The target is 3-hydroxybutyryl-CoA dehydratase from Negativicutes.

Target sequence: MKEISKGDVFILPAKNVTQAMINHYADAAEDHNPLHIDPEFAKTTRFGGTIAHGMLSVAFIQELMIRTFGRVWLENGVIEVSFMAPVRPGEVITTEAKVTKAVPAEGQGDKLQIRMQVVCLNGKKEKVIKGTTEVIVS

Starting antibody Fv (heavy chain H: and light chain L:, each numbered sequentially; target residues take no prefix): VH: EVHLVESGGALVKPGGSLKLSCAASGFYISPYLMSWVRQTPDKRLEWVATINGVESSTYYPDSVKGQFTISRDNAKNTLYLQMSSLKSEDTAMYYCSIRRGHNKDYWGQGTSVTVSS VL: DVLMTQTPLSLPVSLGDQASISCKSSQSVDEGYFGYTLEWYLQKPGQSPKLLVYKASNRFSGVPDRFSGSGSGTDFTLKISRVEAEDLGTYYCFQLDGFTYAFGGGTKLEIK

All structures and changes in binding described here are computer predictions, not laboratory measurements.

## Round 1: H:F27L and L:Y33I

H:F27 rests against E3, while L:Y33 hydrogen-bonds to Q117 and K127 and lies against V119, L121 and K127. The binder bearing H:F27L and L:Y33I is predicted to engage the target far less tightly than the starting design, which is kept. No reliable bound structure emerges, so neither the lost contacts nor the responsible edit can be identified.

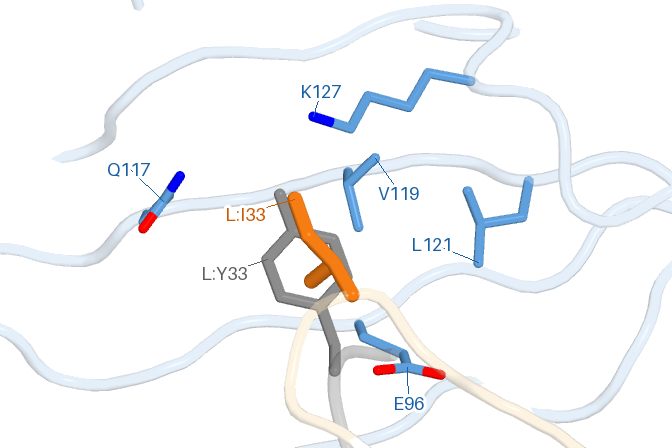
L:Y33I near Q117, V119, L121 and K127, with the old side chain gray, the new one orange and target residues blue. These views use one predicted model apiece and draw its polar contacts as dashes; only those that persist from model to model count as bonds in the text.

## Round 2: L:G32V and L:F99V

L:G32 has no lasting target contact, and L:F99 lies against I11 and P13. With L:G32V and L:F99V, predicted binding goes up, and both edits are carried forward.

L:V32 grazes V119, L121 and K125, while L:V99 makes no consistent contact. L:Y33 trades V119 for K125, and the L:G35 backbone gains a hydrogen bond to E96. The light chain's first binding loop, CDR-L1, may be better seated, though neither edit can be credited alone.

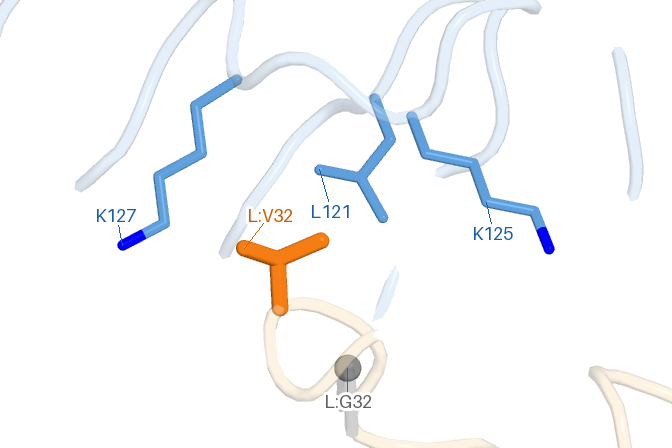
L:G32V beside L121, K125 and K127.

## Round 3: H:Y28N, H:L33G and L:F34Q

H:Y28 makes a backbone hydrogen bond to E3, and H:L33 brushes I11. L:F34 covers V9, E96 to K98 and Q117 to V119, with a backbone hydrogen bond to E96. The variant combining H:Y28N, H:L33G and L:F34Q is expected to bind far less tightly than the best design so far and is dropped.

Its placement on the target is uncertain. Replacing the broadly engaged phenyl ring with a polar amide is a plausible cause, but the other edits may contribute.

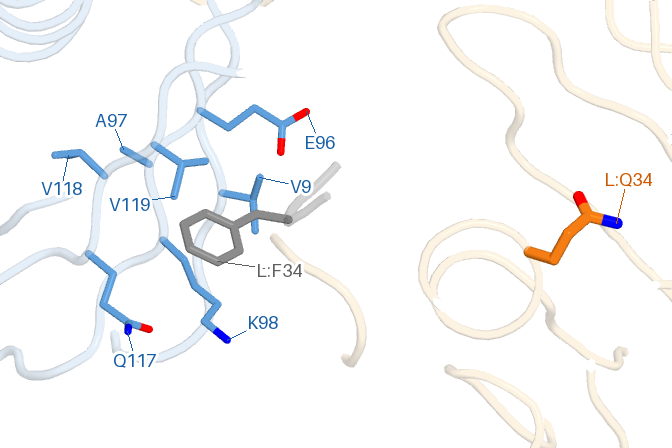
L:F34Q, overlaid on the earlier design's pose, near V9, E96 to K98 and Q117 to V119.

## Round 4: L:Y33S

L:Y33 now lies against L121 and K125. With the best design so far as the baseline, L:Y33S raises predicted affinity and is kept.

The serine hydrogen-bonds to E96, while the bonds from H:R100 to S5 and from the L:G35 backbone to E96 disappear. A small hydroxyl side chain is a good partner for a carboxylate, and here it apparently offers more than the bulky ring does.

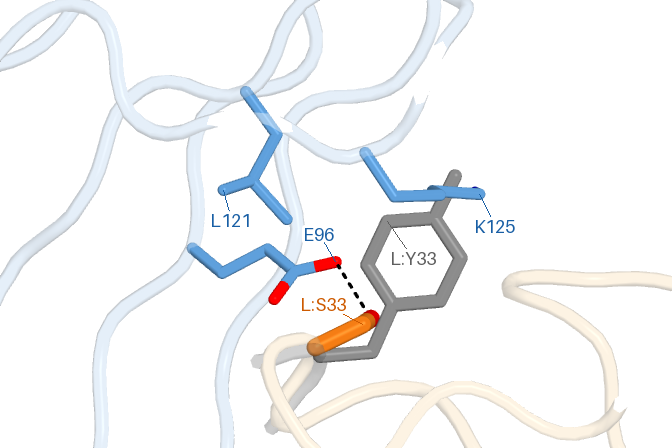
L:Y33S with E96, L121 and K125.

## Round 5: H:N52L

H:N52, in CDR-H2, hydrogen-bonds to the I11 backbone. In the prediction, the H:N52L mutant looks like a step backward, so asparagine stays.

Leucine meets P13 but cannot supply that hydrogen bond. L:F34 gains V118, whereas H:V54 loses R67 and H:K104 loses G7. The new nonpolar contact probably fails to repay these losses.

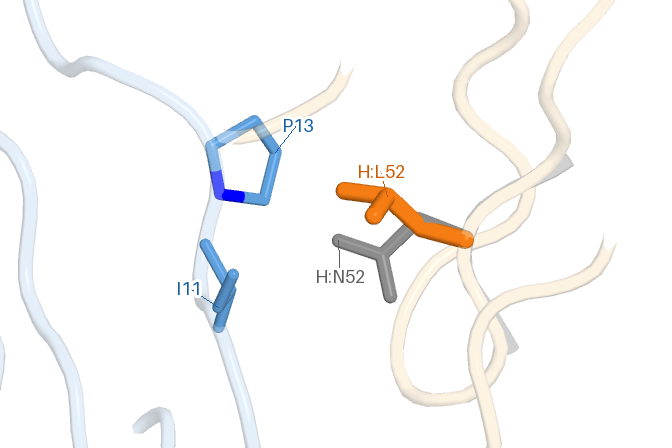
H:N52L next to I11 and P13.

## Round 6: L:S33D and L:F34L

L:S33 hydrogen-bonds to E96, and L:F34 spans V9, E96 to K98, Q117 and V119. Together, L:S33D and L:F34L seem to diminish predicted affinity sharply, and both are discarded.

Aspartate loses the E96 bond and only skims Q117. Leucine retains part of the patch but gives up V9, Q117 and the backbone bond to E96. Despite a few new contacts elsewhere, repulsion from acidic E96 and the missing ring could each be costly.

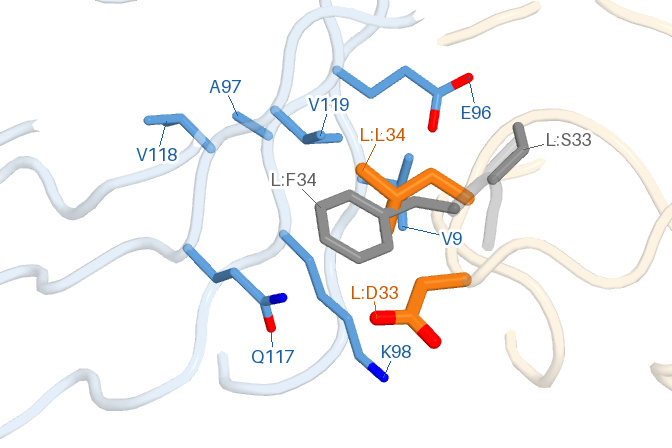
L:F34L and L:S33D near V9, E96 to K98, Q117 and V119.

## Round 7: H:K104W and L:D30Q

H:K104, in CDR-H3, forms a salt bridge with D8, hydrogen-bonds to S5 and the S5 and K6 backbone, and touches G7. L:D30 rests against K125. The binder bearing H:K104W and L:D30Q is predicted to hold the target less tightly than the best design so far and is set aside.

Tryptophan only brushes S5 to D8, and glutamine leaves K125, although H:R100 regains its bond to S5. Losing the lysine's charged amino group, which serves several oxygen atoms at once, is the likelier cause.

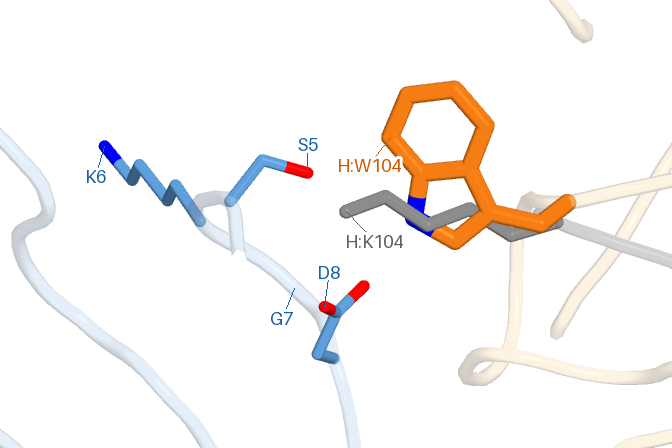
H:K104W alongside S5, K6, G7 and D8.

## Round 8: H:N52I and L:G35Y

H:N52 still bonds to the I11 backbone, while L:G35 makes only glancing contact with I11 and E96. Computed binding goes up with H:N52I and L:G35Y, and both join the best design so far.

Tyrosine lies against V9, F10, I11 and E96 and hydrogen-bonds to the backbone of the first three. Isoleucine meets I11 and P13, H:S57 gains P13, and L:F34 releases V9. The tyrosine seems to fill unused space, pairing a ring for nonpolar surface with a hydroxyl for the strand's backbone, but this round cannot separate the two edits.

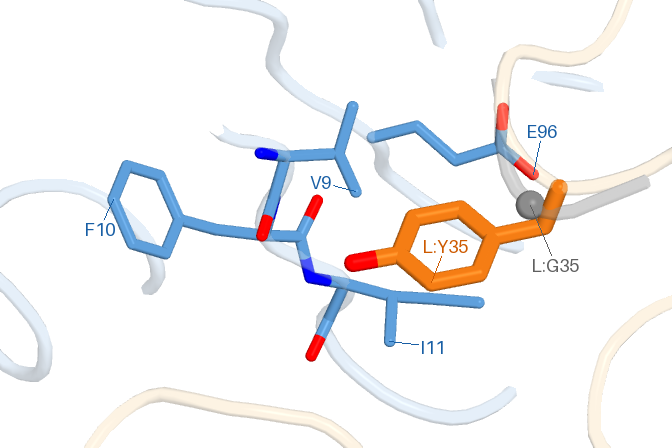
L:G35Y with V9, F10, I11 and E96.

## Round 9: H:Y28T, H:S30R and L:D97L

H:Y28 bonds to E3 through its backbone, H:S30 has no regular partner, and L:D97 forms a salt bridge with K125. Taken as a whole, the variant with H:Y28T, H:S30R and L:D97L is expected to bind more tightly than the best design so far, and it takes that place.

Threonine keeps the backbone bond and adds another to E3. Arginine reaches the backbone of R67 and T68, where carbonyl oxygens suit its hydrogen-bond donors. These gains may outweigh the loss of the salt bridge and of L:F34's contact with V119, though individual contributions are unknown.

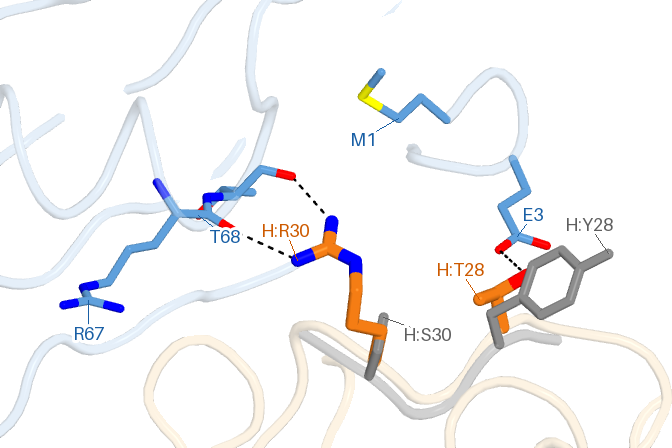
H:Y28T and H:S30R near E3, R67 and T68.

## Round 10: L:Y35G

L:Y35 holds the V9 to I11 strand and touches E96. Relative to the best design so far, L:Y35G lowers predicted affinity, so tyrosine stays.

Glycine keeps only faint contacts, and H:I52 loses I11, although L:F34 recovers V119. This single reversal shows that the tyrosine contributes in the model, probably through both packing and hydrogen bonding.

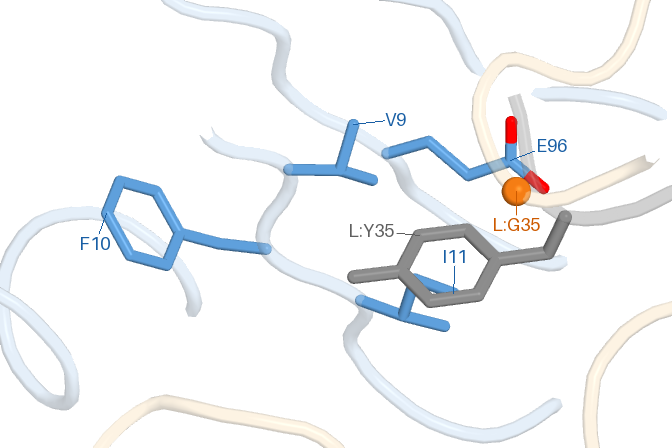
L:Y35G beside V9, F10, I11 and E96.

## Round 11: L:F34V

L:F34 lies across E96, A97, K98 and Q117 and keeps its backbone bond to E96. The L:F34V mutant looks like a large step backward in predicted binding and is rejected.

Valine touches only V9, and H:V54 loses T68. Being nonpolar is apparently not enough, as a short, branched side chain cannot cover the same surface.

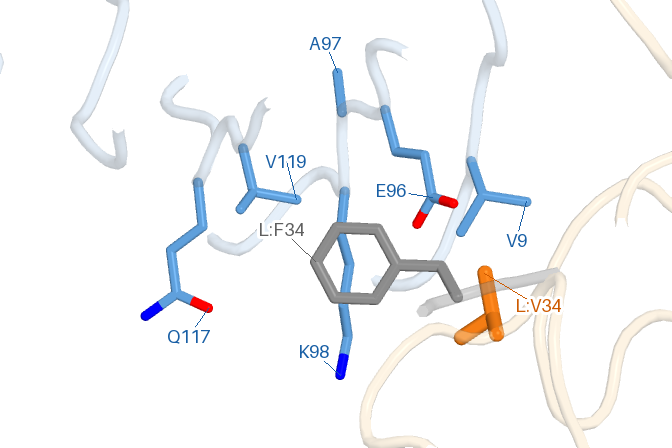
L:F34V near V9, E96 to K98, Q117 and V119.

## Round 12: L:F34R

The same phenylalanine, on E96 to K98 and Q117, becomes arginine. L:F34R seems to diminish computed affinity greatly and is not kept.

No trustworthy bound arrangement is found. Arginine has length, but a flexible, charged chain near K98 is probably a poor substitute for a rigid, nonpolar ring.

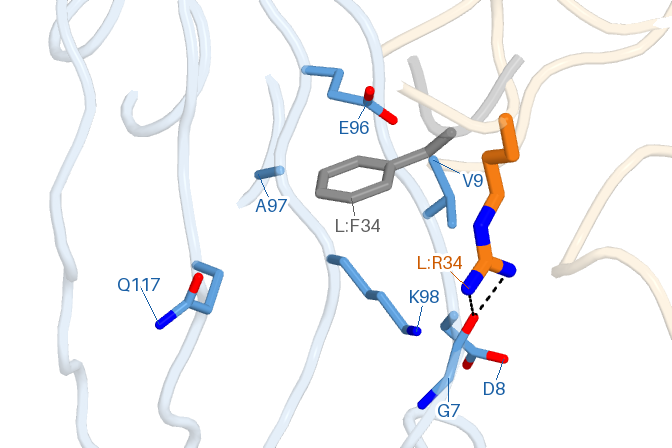
L:F34R near V9, E96 to K98 and Q117.

## Round 13: H:R30M, H:R100K and H:G101D

H:R30 bonds to the R67 and T68 backbone. H:R100 forms a salt bridge with D8 and bonds to the E3 and V9 backbone, while H:G101 skims G7 and V9. The binder bearing H:R30M, H:R100K and H:G101D is predicted to engage the target less tightly than the best design so far, which stands.

Lysine preserves the arginine's contacts and adds S5, but methionine forfeits its position's hydrogen bonds, and aspartate sits loosely near acidic D8. H:H102 gains G7 and K98, while H:K104 loses its bonds to S5 and K6. The lost bonds and the added negative charge are all plausible causes.

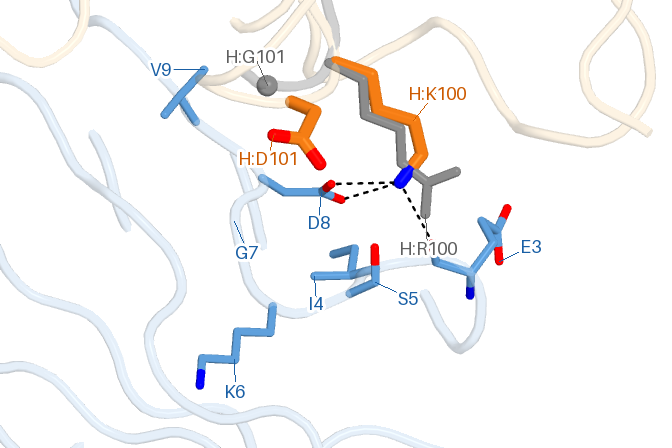
H:R100K and H:G101D along the stretch from E3 to V9.

## Round 14: H:Y32H

H:Y32, in CDR-H1, hydrogen-bonds to D8 and rests against D8 and F10. With H:Y32H, predicted binding goes down steeply, and tyrosine is retained.

Histidine merely grazes D8, V9 and F10, and H:V54 loses T68. Although aromatic and polar, it is probably too short to bond to D8 and pack against F10 as tyrosine does.

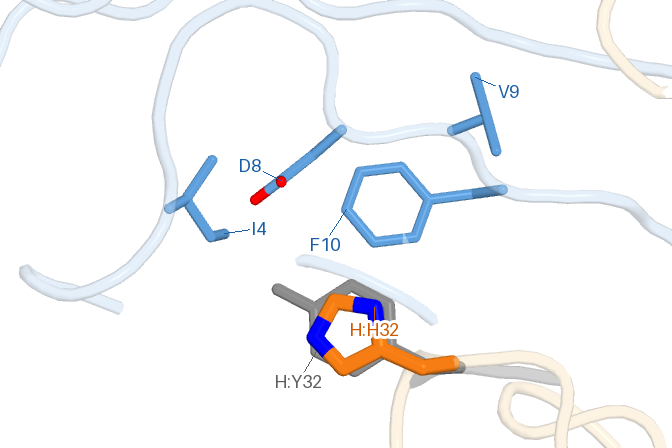
H:Y32H with D8, V9 and F10.

## Round 15: H:E55G, L:V32D and L:Y35G

H:E55 touches P13 and R67 and sits near the like charge of E63. L:V32 rests on L121 and K127, and L:Y35 holds V9 to I11. The variant combining H:E55G, L:V32D and L:Y35G is expected to bind far less tightly than the best design so far and is dropped.

Aspartate gains a salt bridge with K127 but loses L121, and both glycines retain only slight contact. Since L:Y35G alone costs less, one or both of the other edits probably add to the loss.

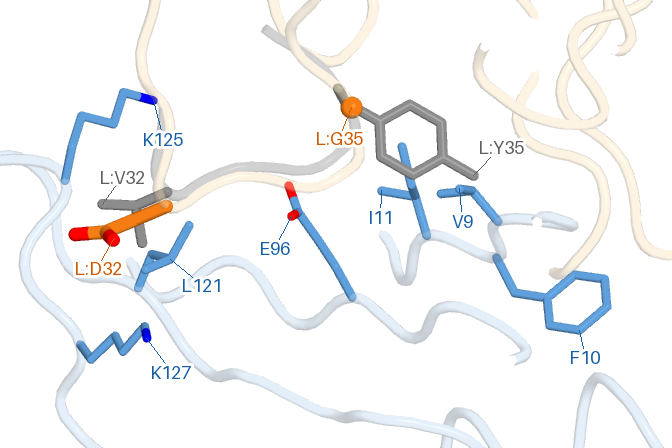
L:Y35G and L:V32D near V9 to I11, E96, L121 and K127.

## The final design

The best design comes from round 9 and carries H:Y28T, H:S30R, H:N52I, L:G32V, L:Y33S, L:G35Y, L:D97L and L:F99V. It is predicted to bind far better than the starting design, with a confidently modelled interface.

Final sequence: VH: EVHLVESGGALVKPGGSLKLSCAASGFTIRPYLMSWVRQTPDKRLEWVATIIGVESSTYYPDSVKGQFTISRDNAKNTLYLQMSSLKSEDTAMYYCSIRRGHNKDYWGQGTSVTVSS VL: DVLMTQTPLSLPVSLGDQASISCKSSQSVDEVSFYYTLEWYLQKPGQSPKLLVYKASNRFSGVPDRFSGSGSGTDFTLKISRVEAEDLGTYYCFQLLGVTYAFGGGTKLEIK

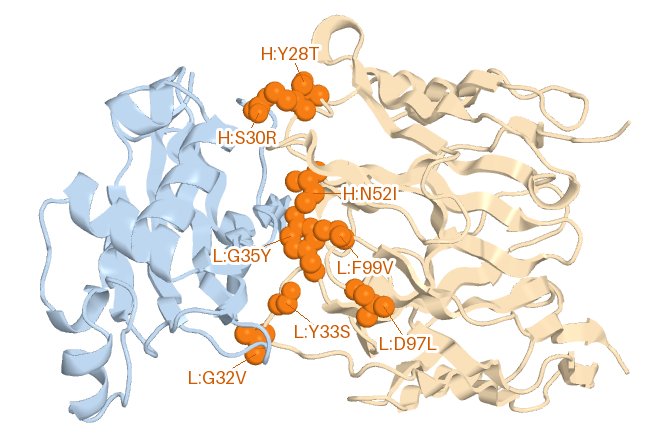
The final complex, with the target pale blue, the binder pale orange and side chains that differ from the start as orange spheres.

## What this target wants

The predictions favor three aromatic residues: L:F34 across E96 to K98 and Q117, L:Y35 along V9 to I11, and H:Y32 against D8 and F10. Single edits support each one. They also favor a small hydroxyl at L:33 to partner E96.

With less direct evidence, they favor positive side chains at H:100 and H:104 around D8, threonine at H:28 for E3, and arginine at H:30 for the R67 and T68 backbone. Branched nonpolar residues appear to fit at L:32 beside L121 and at H:52 beside I11 and P13, although isoleucine is tested there only with a partner edit, and leucine alone fares worse than asparagine.

The predictions argue against shrinking any of the three aromatic residues or putting a charge at L:34. More tentatively, they discourage placing acids beside D8 or E96 and giving up the lysine at H:104.